# Mutating a minibinder against a DUF3293 domain-containing protein

The target is a DUF3293 domain-containing protein from Bacteroidota.

Target sequence: MEITNDLILAYTNTKFHVFIPAIIIEIGKRNEDLDSLIKGDEQVEWAYLTAYNPYSKELTDKENLKRQSQLLSKISDYKFYEGEGVGEDPTWKPERSILIVGIPKNEAISSGREFEQNAIVYGKINEVPELIILN

Starting binder: MKYIFDLSNYPKFKDIKIELEDYGDDVYELVFRNKKGEVRPILVMAVKGILYINFDKEKNPYYEILEDLIKFLEEKGIKVKLINQ

The predicted pose of the binder on its target:
Amino acid sequence: MEITNDLILAYTNTKFHVFIPAIIIEIGKRNEDLDSLIKGDEQVEWAYLTAYNPYSKELTDKENLKRQSQLLSKISDYKFYEGEGVGEDPTWKPERSILIVGIPKNEAISSGREFEQNAIVYGKINEVPELIILN
Amino acid sequence: MKYIFDLSNYPKFKDIKIELEDYGDDVYELVFRNKKGEVRPILVMAVKGILYINFDKEKNPYYEILEDLIKFLEEKGIKVKLINQ
């Protein structure tokens, strides 16, 4: 699936929640609470991704939970925090997601592709969160 | 199948409901709800029949129920592993 300007705008307007500690990540906006969390975990980079709904095709809850468990197993050596991505479309269910601390950019990209995602969010301490298109 | 965790010994959490949903095939969901809807302090799905709970003592307000919650899950035959401690 190709990414259009409308899809890029939709991702940019998505709120990427971390549940505990409560943080809302937004593409292109500095987030001091996020920087403090990553720094407190003694890391310098992070990624935010999901295994839900490959290529934006809605799956059942059972299928999505199984996919998310597989993602968690793959990255289980990293410290991570659970959350959900909430887009502007109220008819689209929030997608359970994870903030992965200390994951290198290339490994985050590889994981997003393995789980058939159109994009991931990646960042470094003191930088704005970046949308990375995978297709 | 849905199982409800008994919170009667924890009056601090009187407005919270904790449910274990078993979807079969070792797929589980542990859901916390309050008056406003789902509260997801950290939910981890089973991998090979083990339920991974991402639980930070200092950040998770539900830490005090953890020992009883683990017993509840293990009584259902679910193995539990804590991560991010």
């Amino acid at each position: 699936m190709e990414i259009t300007n409308d899809l890029i705008l939709a991702y940019t307007n998505t709120k990427f929640h971390v549940f505990i500690p409560a943080i809302i990540i937004e593409i292109g906006k500095r987030n001091e609470d996020l920087d403090s969390l990553i720094k407190g975990d003694e890391q310098v980079e992070w990624a935010y991704l999901t295994a839900y709904n490959p290529y934006s095709k809605e799956l059942t809850d059972k299928e999505n939970l199984k996919r998310q468990s597989q993602l968690l197993s793959k990255i289980s050596d990293y410290k991570f925090y659970e959350g959900e991505g909430v887009g502007e479309d109220p008819t689209w269910k929030p997608e359970r997601s994870i903030l992965i601390v200390g994951i290198p950019k290339n490994e985050a990209i590889s994981s997003g592709r393995e789980f058939e995602q159109n994009a991931i969010v990646y960042g470094k301490i003191n930088e704005v969160p970046e949308l990375i298109i995978l297709n | 199948m849905k199982y409800i965790f008994d919170l009667s010994n924890y009056p601090k959490f009187k407005d919270i409901k904790i449910e274990l949903e078993d979807y079969g095939d070792d797929v589980y969901e542990l859901v916390f709800r309050n008056k406003k809807g789902e509260v997801r302090p950290i939910l981890v799905m089973a991998v090979k029949g083990i339920l991974y709970i991402n639980f930070d003592k200092e950040k998770n307000p539900y830490y005090e129920i953890l020992e009883d919650l683990i017993k509840f899950l293990e009584e259902k035959g679910i193995k539990v592993k804590l991560i991010n401690q």

Every structure and binding effect described here is a computed prediction, and none has been measured.

## The binder's loops and strands

The first variant changes D to Q at position 25, in a binder loop, and N to F at position 54, in the fifth strand. The starting design has no reliable placement on the target, so neither residue has known partners. Would you expect these mutations to loosen the binder's hold?

Prediction: Yes, the modelled hold loosens. The variant also lacks a reliable placement, so contacts cannot explain why. The starting design remains the template, the best design so far, on which the next variant is built.

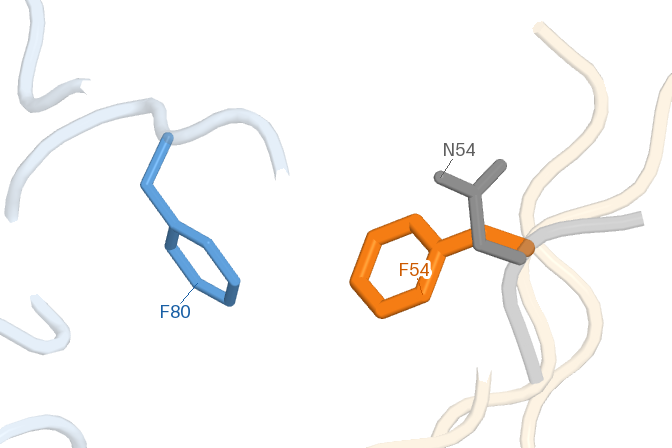
N to F at position 54 near target F80, with the old binder overlaid on the new pose; old side chains are gray, new ones orange and target residues blue. In every panel, a dashed line is a polar contact in that particular model; the text counts only contacts that most of the models share.

Next come A to D at position 46 and V to A at position 47, loop neighbors with no established contacts. How does this variant compare with the template?

Prediction: It probably outperforms the template, and takes its place. The binder now has a defined pose, with the backbones of D46 and A47 hydrogen bonding to target S69. A less greasy loop may suit this polar stretch of helix, though neither mutation can be credited alone.

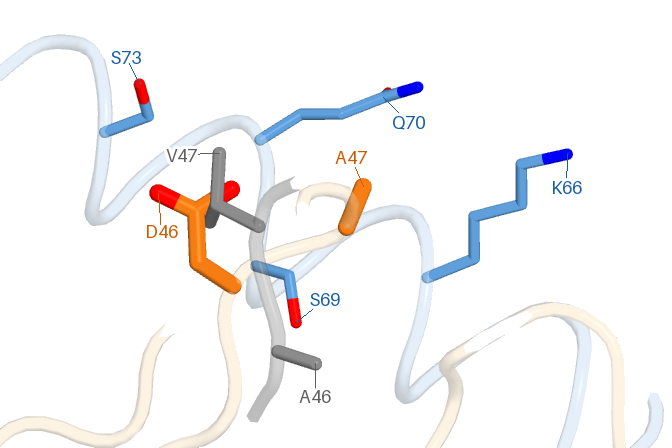
A to D at position 46 and V to A at position 47, with target K66, S69, Q70 and S73.

In the binder's fourth strand, I42 hydrogen bonds through its backbone to target E82. I to L at position 42: keep or toss?

Prediction: Either. Expected binding is about the same, and the template keeps I42. L42 only grazes target I20 and E82. Binder P41 gains packing on target F19, among other additions, while binder K59 loses a salt bridge to target D41. These changes may cancel out.

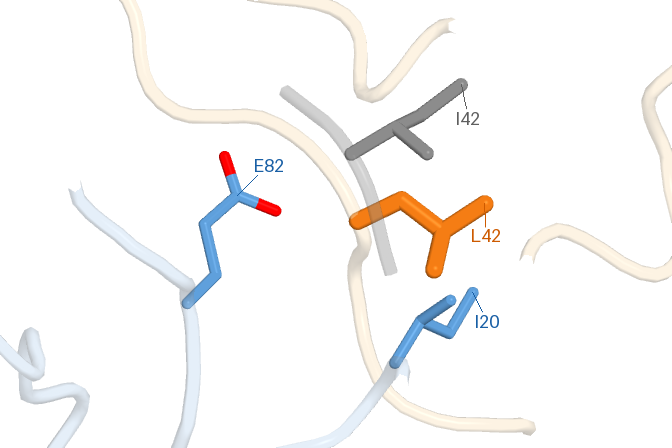
I to L at position 42, with target I20 and E82.

Binder D46 bonds through its backbone to target S69. Does D to E at position 46 raise, lower or preserve binding?

Prediction: It lowers computed binding, so D46 stays. The binder no longer settles into a trustworthy pose. Glutamate keeps the charge but adds a carbon, suggesting that side-chain length matters here.

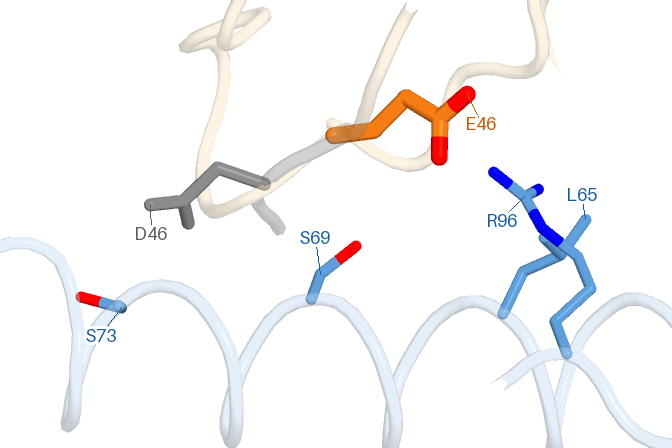
D to E at position 46, with target L65, S69, S73 and R96.

## The fourth strand, facing target F19 and E82

Binder I42 still has its backbone bond to target E82. Would you expect I to A at position 42 to weaken the binder's grip?

Prediction: No, the predicted grip is far tighter, and this becomes the template. A42 nestles against target F19 and R96. Binder V27, P41 and V44 gain packing on target K66, F19 and L65, respectively, although binder L43 loses its backbone bond to target E82. A small methyl group probably lets the strand sit closer.

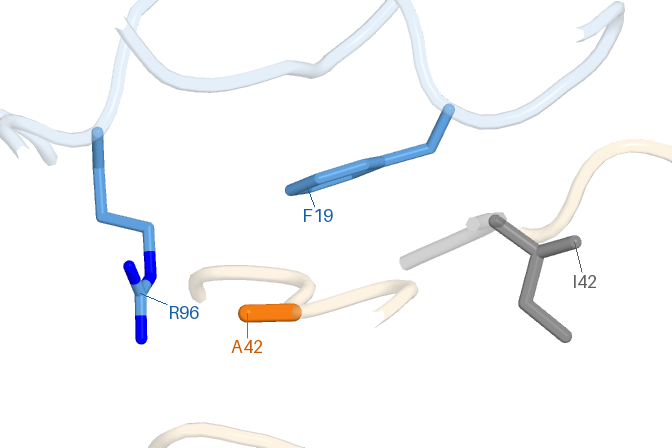
I to A at position 42, with target F19 and R96 and the old binder overlaid on the new pose.

Next door, binder L43 rests against target E82. How does L to A at position 43 measure up to the template?

Prediction: It probably falls far short. A43 hardly reaches target E82, binder A42 comes off target F19 and R96, and binder V44 stops packing on target S69. Leucine's bulk may brace the strand so that its neighbors meet the target.

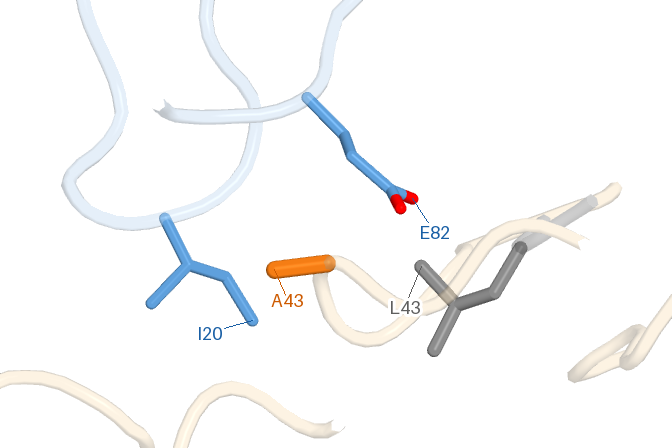
L to A at position 43, with target I20 and E82 and the old binder overlaid on the new pose.

Binder P41 lies against target F19 and I20. P to V at position 41: keep or toss?

Prediction: Keep; modelled binding improves, and V41 joins the template. It touches the same residues, while binder V39 replaces R40 against target F19 and the backbone of binder K48 bonds to target S73. Valine favors extended strands and restores the backbone NH that proline lacks, which may steady this segment.

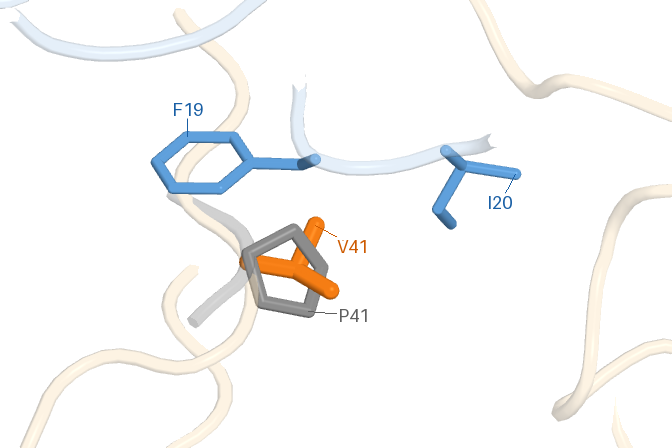
P to V at position 41, with target F19 and I20.

With V41 in place, binder L43 still leans on target E82. Does L to A at position 43 raise, lower or preserve binding in this setting?

Prediction: It lowers predicted binding sharply, so L43 stays. No dependable pose remains, which again suggests that leucine supports more than its own contact.

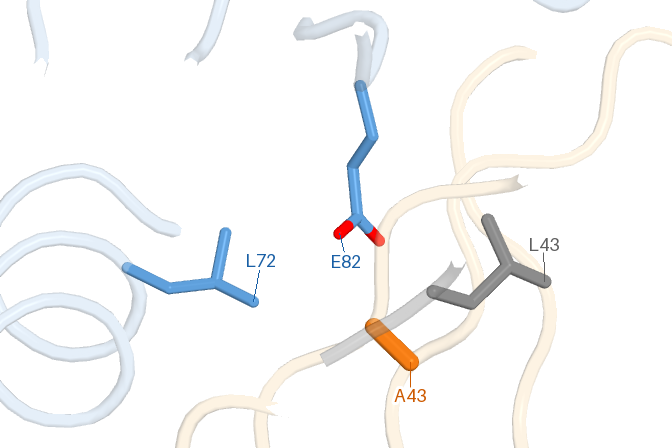
L to A at position 43, with target L72 and E82 and the variant overlaid on the earlier pose.

## Around target I20 and S69

P61, in a binder loop, touches target I20. Would you expect P to V at position 61 to loosen the hold?

Prediction: Yes, the computed hold loosens greatly. V61 makes no lasting contact, and binder Y62 meets target I20 instead. Binder N54 loses its hydrogen bond and packing with I20, and binder K48 its bond to target S73. Proline's rigid ring probably helps shape this loop.

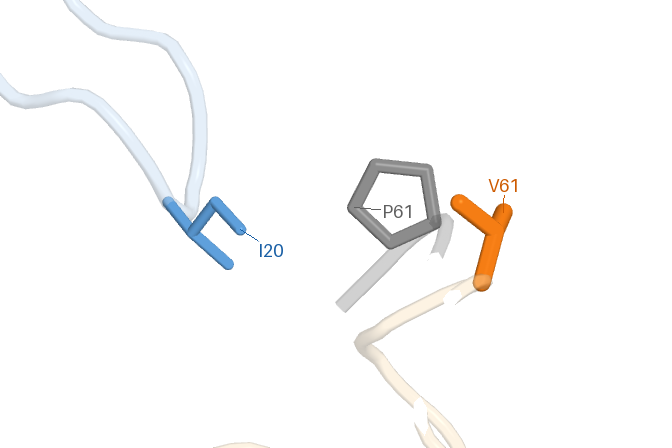
P to V at position 61, with target I20.

Binder V41 covers target F19 and I20, while binder L43 meets target E82. How does V to I at position 41, together with L to N at position 43, compare with the template?

Prediction: It probably does far worse. I41 retains only target I20, N43 scarcely touches target E82, and binder V44 loses its backbone bond to E82. Losing leucine's hydrophobic bulk would fit the alanine results at position 43, but either mutation could contribute.

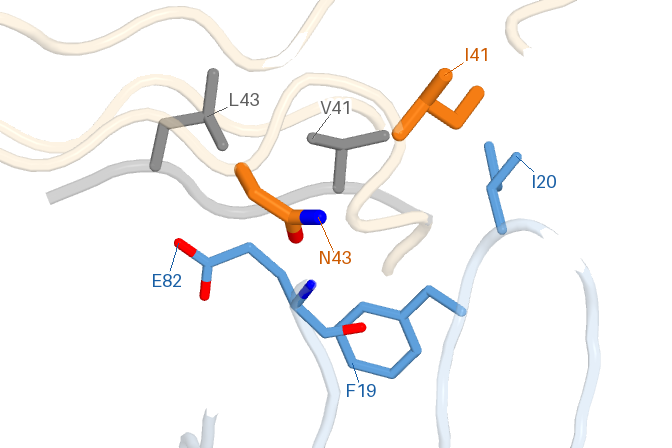
V to I at position 41 and L to N at position 43, with target F19, I20 and E82 and the old binder overlaid on the new pose.

Binder N60 sits in a loop against target I20. N to I at position 60: keep or toss?

Prediction: Toss; expected binding is much worse. I60 still touches target I20, but binder N54 and P61 both let go of it. Asparagine can adopt backbone angles that isoleucine disfavors, so its role may be to set the loop's shape.

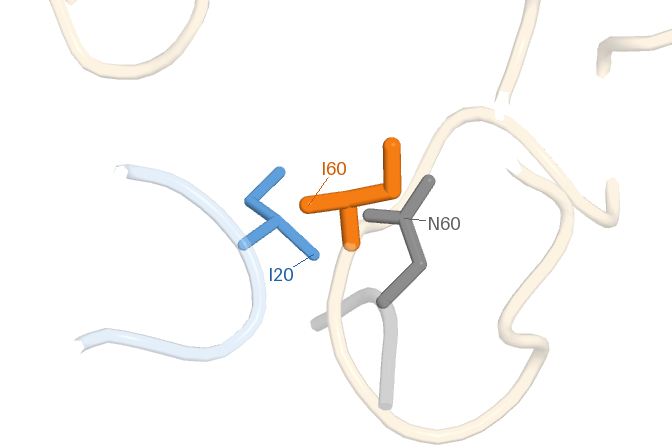
N to I at position 60, with target I20.

Just past the fourth strand, the backbone of binder M45 hydrogen bonds to target S69. Does M to Y at position 45 raise, lower or preserve binding?

Prediction: It lowers modelled binding a great deal. The pose shifts, leaving Y45 without a stable target partner. Binder Y23, V27 and L43 lose contacts with target K62, K66 and E82, respectively. The stiff aromatic ring may not fit where flexible methionine does.

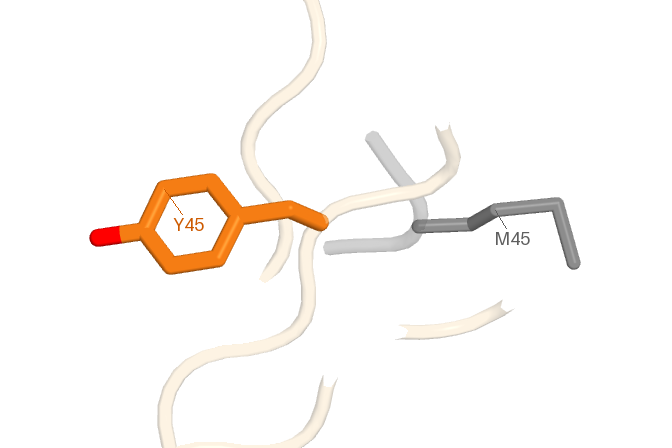
M to Y at position 45, with the old binder overlaid on the new pose and no target residue close enough to draw.

Back in the loop, binder N60 contacts target I20. Would you expect N to M at position 60 to weaken the grip?

Prediction: Yes, the predicted grip is far weaker. M60 has no consistent target contact. Binder V39 and A42 lose their packing on target F19, and A42 trades packing on target R96 for a backbone bond. As with isoleucine, a hydrophobic replacement seems to unsettle an arrangement that asparagine supports.

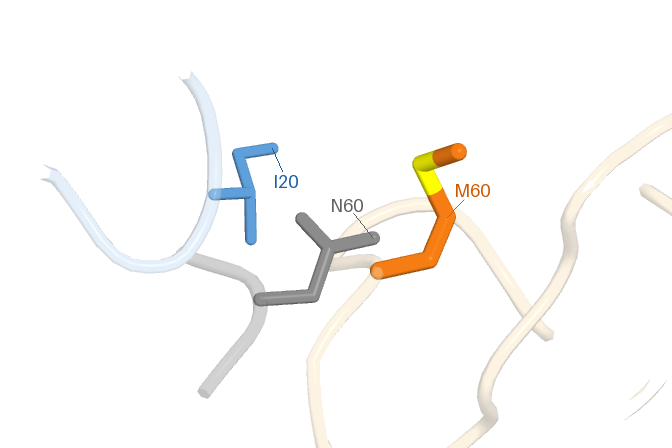
N to M at position 60, with target I20.

Binder N54 lies against target I20 and hydrogen bonds to its backbone. How does N to S at position 54 fare against the template?

Prediction: It probably underperforms by a wide margin. S54 instead touches target F80 and bonds to its backbone. New salt bridges form elsewhere, but binder A42, V44 and D46 lose contacts with target F19, E82 and L72, respectively. Serine may be too short to maintain the link to I20.

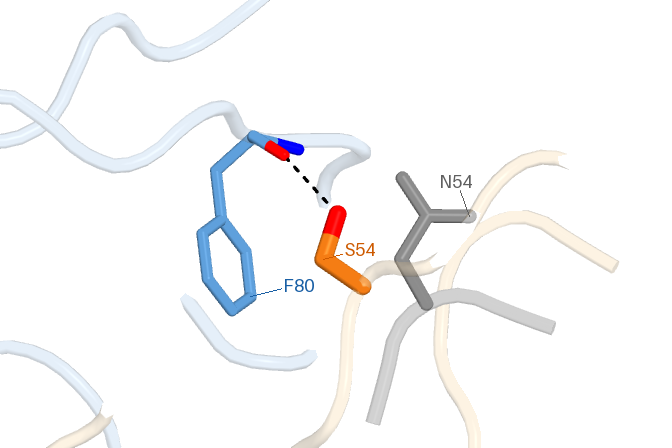
N to S at position 54, with target F80 and the old binder overlaid on the new pose.

## The strands and their flanking loops

Binder A42 is tucked against target F19 and R96. A to L at position 42: keep or toss?

Prediction: Toss; computed binding drops steeply. The binder can no longer be placed with confidence. Leucine earlier performed like isoleucine here, and both are probably too bulky for the close fit that alanine allows.

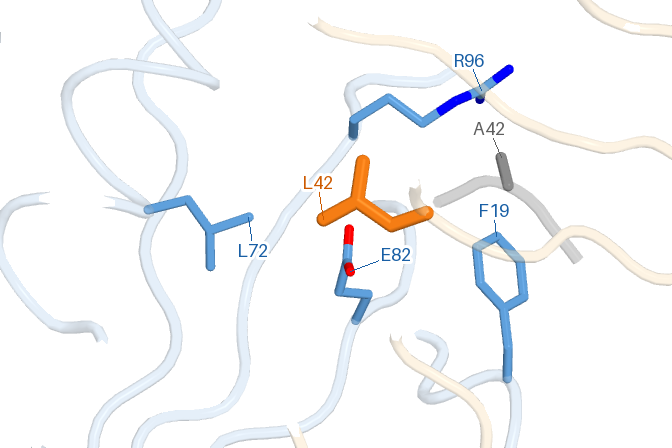
A to L at position 42, with target F19, L72, E82 and R96 and the variant overlaid on the earlier pose.

Binder K59 rests on target P21 and L37, and binder N60 on target I20. Does K to I at position 59, with N to D at position 60, raise, lower or preserve binding?

Prediction: It greatly lowers expected binding. I59 touches target I20 and P21, D60 only brushes I20, and binder V39 and A42 leave target F19. Losing asparagine fits the other results at position 60, although the two mutations cannot be separated.

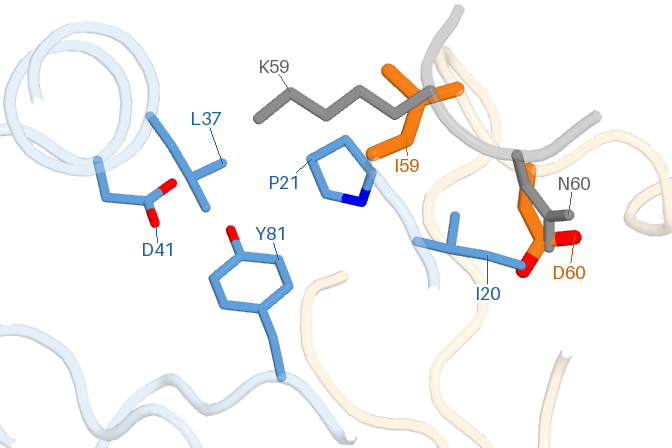
K to I at position 59 and N to D at position 60, with target I20, P21, L37, D41 and Y81.

V31, in the binder's third strand, has no regular target partner, while A42 meets target F19 and R96. Would you expect V to I at position 31, plus A to P at position 42, to loosen the hold?

Prediction: Yes, the modelled hold is much looser, and no convincing pose emerges. Proline could distort the fourth strand, but an effect of I31 cannot be excluded.

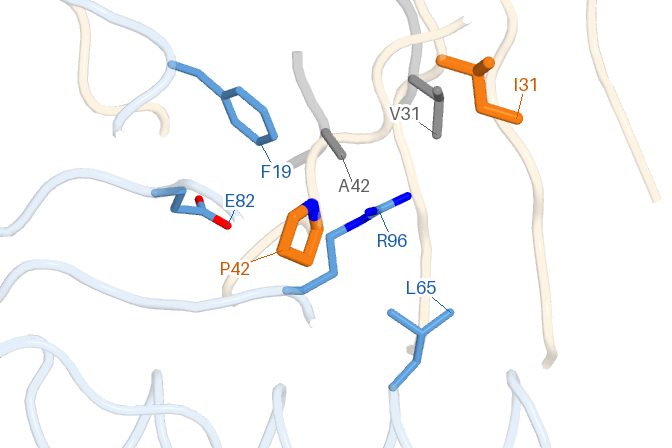
V to I at position 31 and A to P at position 42, with target F19, L65, E82 and R96 and the variant overlaid on the earlier pose.

Binder A47 touches target Q70 and makes backbone bonds to S69 and S73, while binder A42 contacts target F19 and R96. How does A to W at position 42, with A to H at position 47, compare with the template?

Prediction: It probably performs far worse. W42 reaches target F19, Y52, E84, P94 and R96, and H47 keeps backbone bonds to S69 and S73. However, binder N54 switches from target I20 to F80, and binder K48 loses target S73. Either larger side chain may push the rest of the interface out of line.

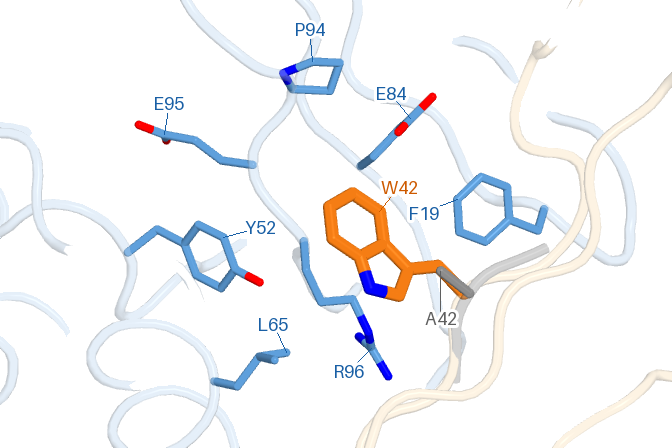
A to W at position 42, with target residues including F19, Y52, E84, P94 and R96.

Binder V41 contacts target F19 and I20, while binder D46 lies against target L72 and S73 and hydrogen bonds to S73. V to L at position 41, with D to S at position 46: keep or toss?

Prediction: Toss; predicted binding is far worse. L41 and S46 merely skim target I20 and S69, respectively, and binder A47 loses its bond to the backbone of S69. Both patches seem to fit less well, but neither mutation can take the blame alone.

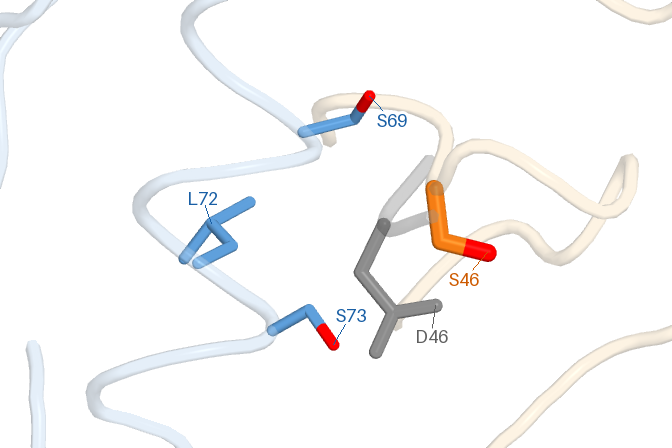
D to S at position 46, with target S69, L72 and S73.

## The whole interface

The best design overall carries P to V at position 41, I to A at position 42, A to D at position 46 and V to A at position 47. It has a confidently modelled interface and is predicted to bind far better than the start.

Final binder: MKYIFDLSNYPKFKDIKIELEDYGDDVYELVFRNKKGEVRVALVMDAKGILYINFDKEKNPYYEILEDLIKFLEEKGIKVKLINQ

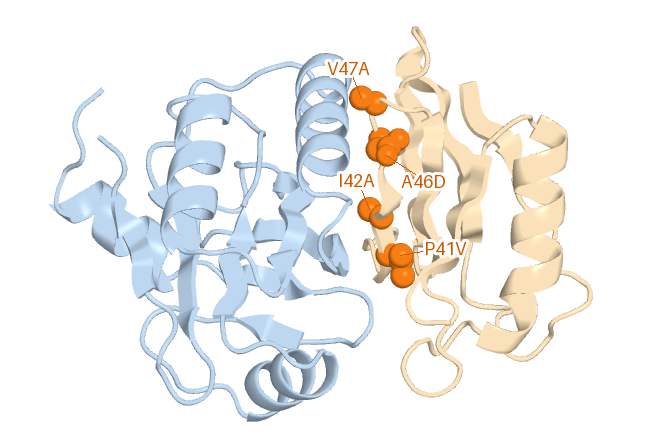
The final complex, with the target pale blue, the binder pale orange and side chains that differ from the start as orange spheres.

The predictions favor a binder whose fourth strand fits closely against the target: valine at 41 for the hydrophobic F19 and I20, a small alanine at 42 against F19 and R96, and leucine's bulk at 43 beside E82. In the following loop, they favor flexible M45 and the compact D46 and A47 pair, hydrogen bonding to the target helix at S69 and S73.

Around target I20, they favor binder N54 for its hydrogen bond, with N60 and P61 probably shaping the loop. The final model also has salt bridges from binder D25 to target K62 and from binder E29 to target R96, though neither is tested alone.

The changes to avoid, by these predictions, are extra bulk at binder position 42, a smaller residue at 43 or 54, tyrosine at 45, a longer acid at 46, and hydrophobic replacements at 60 or valine at 61. New contacts do not appear to compensate for disturbing the fit at target F19, I20 and the S69 helix.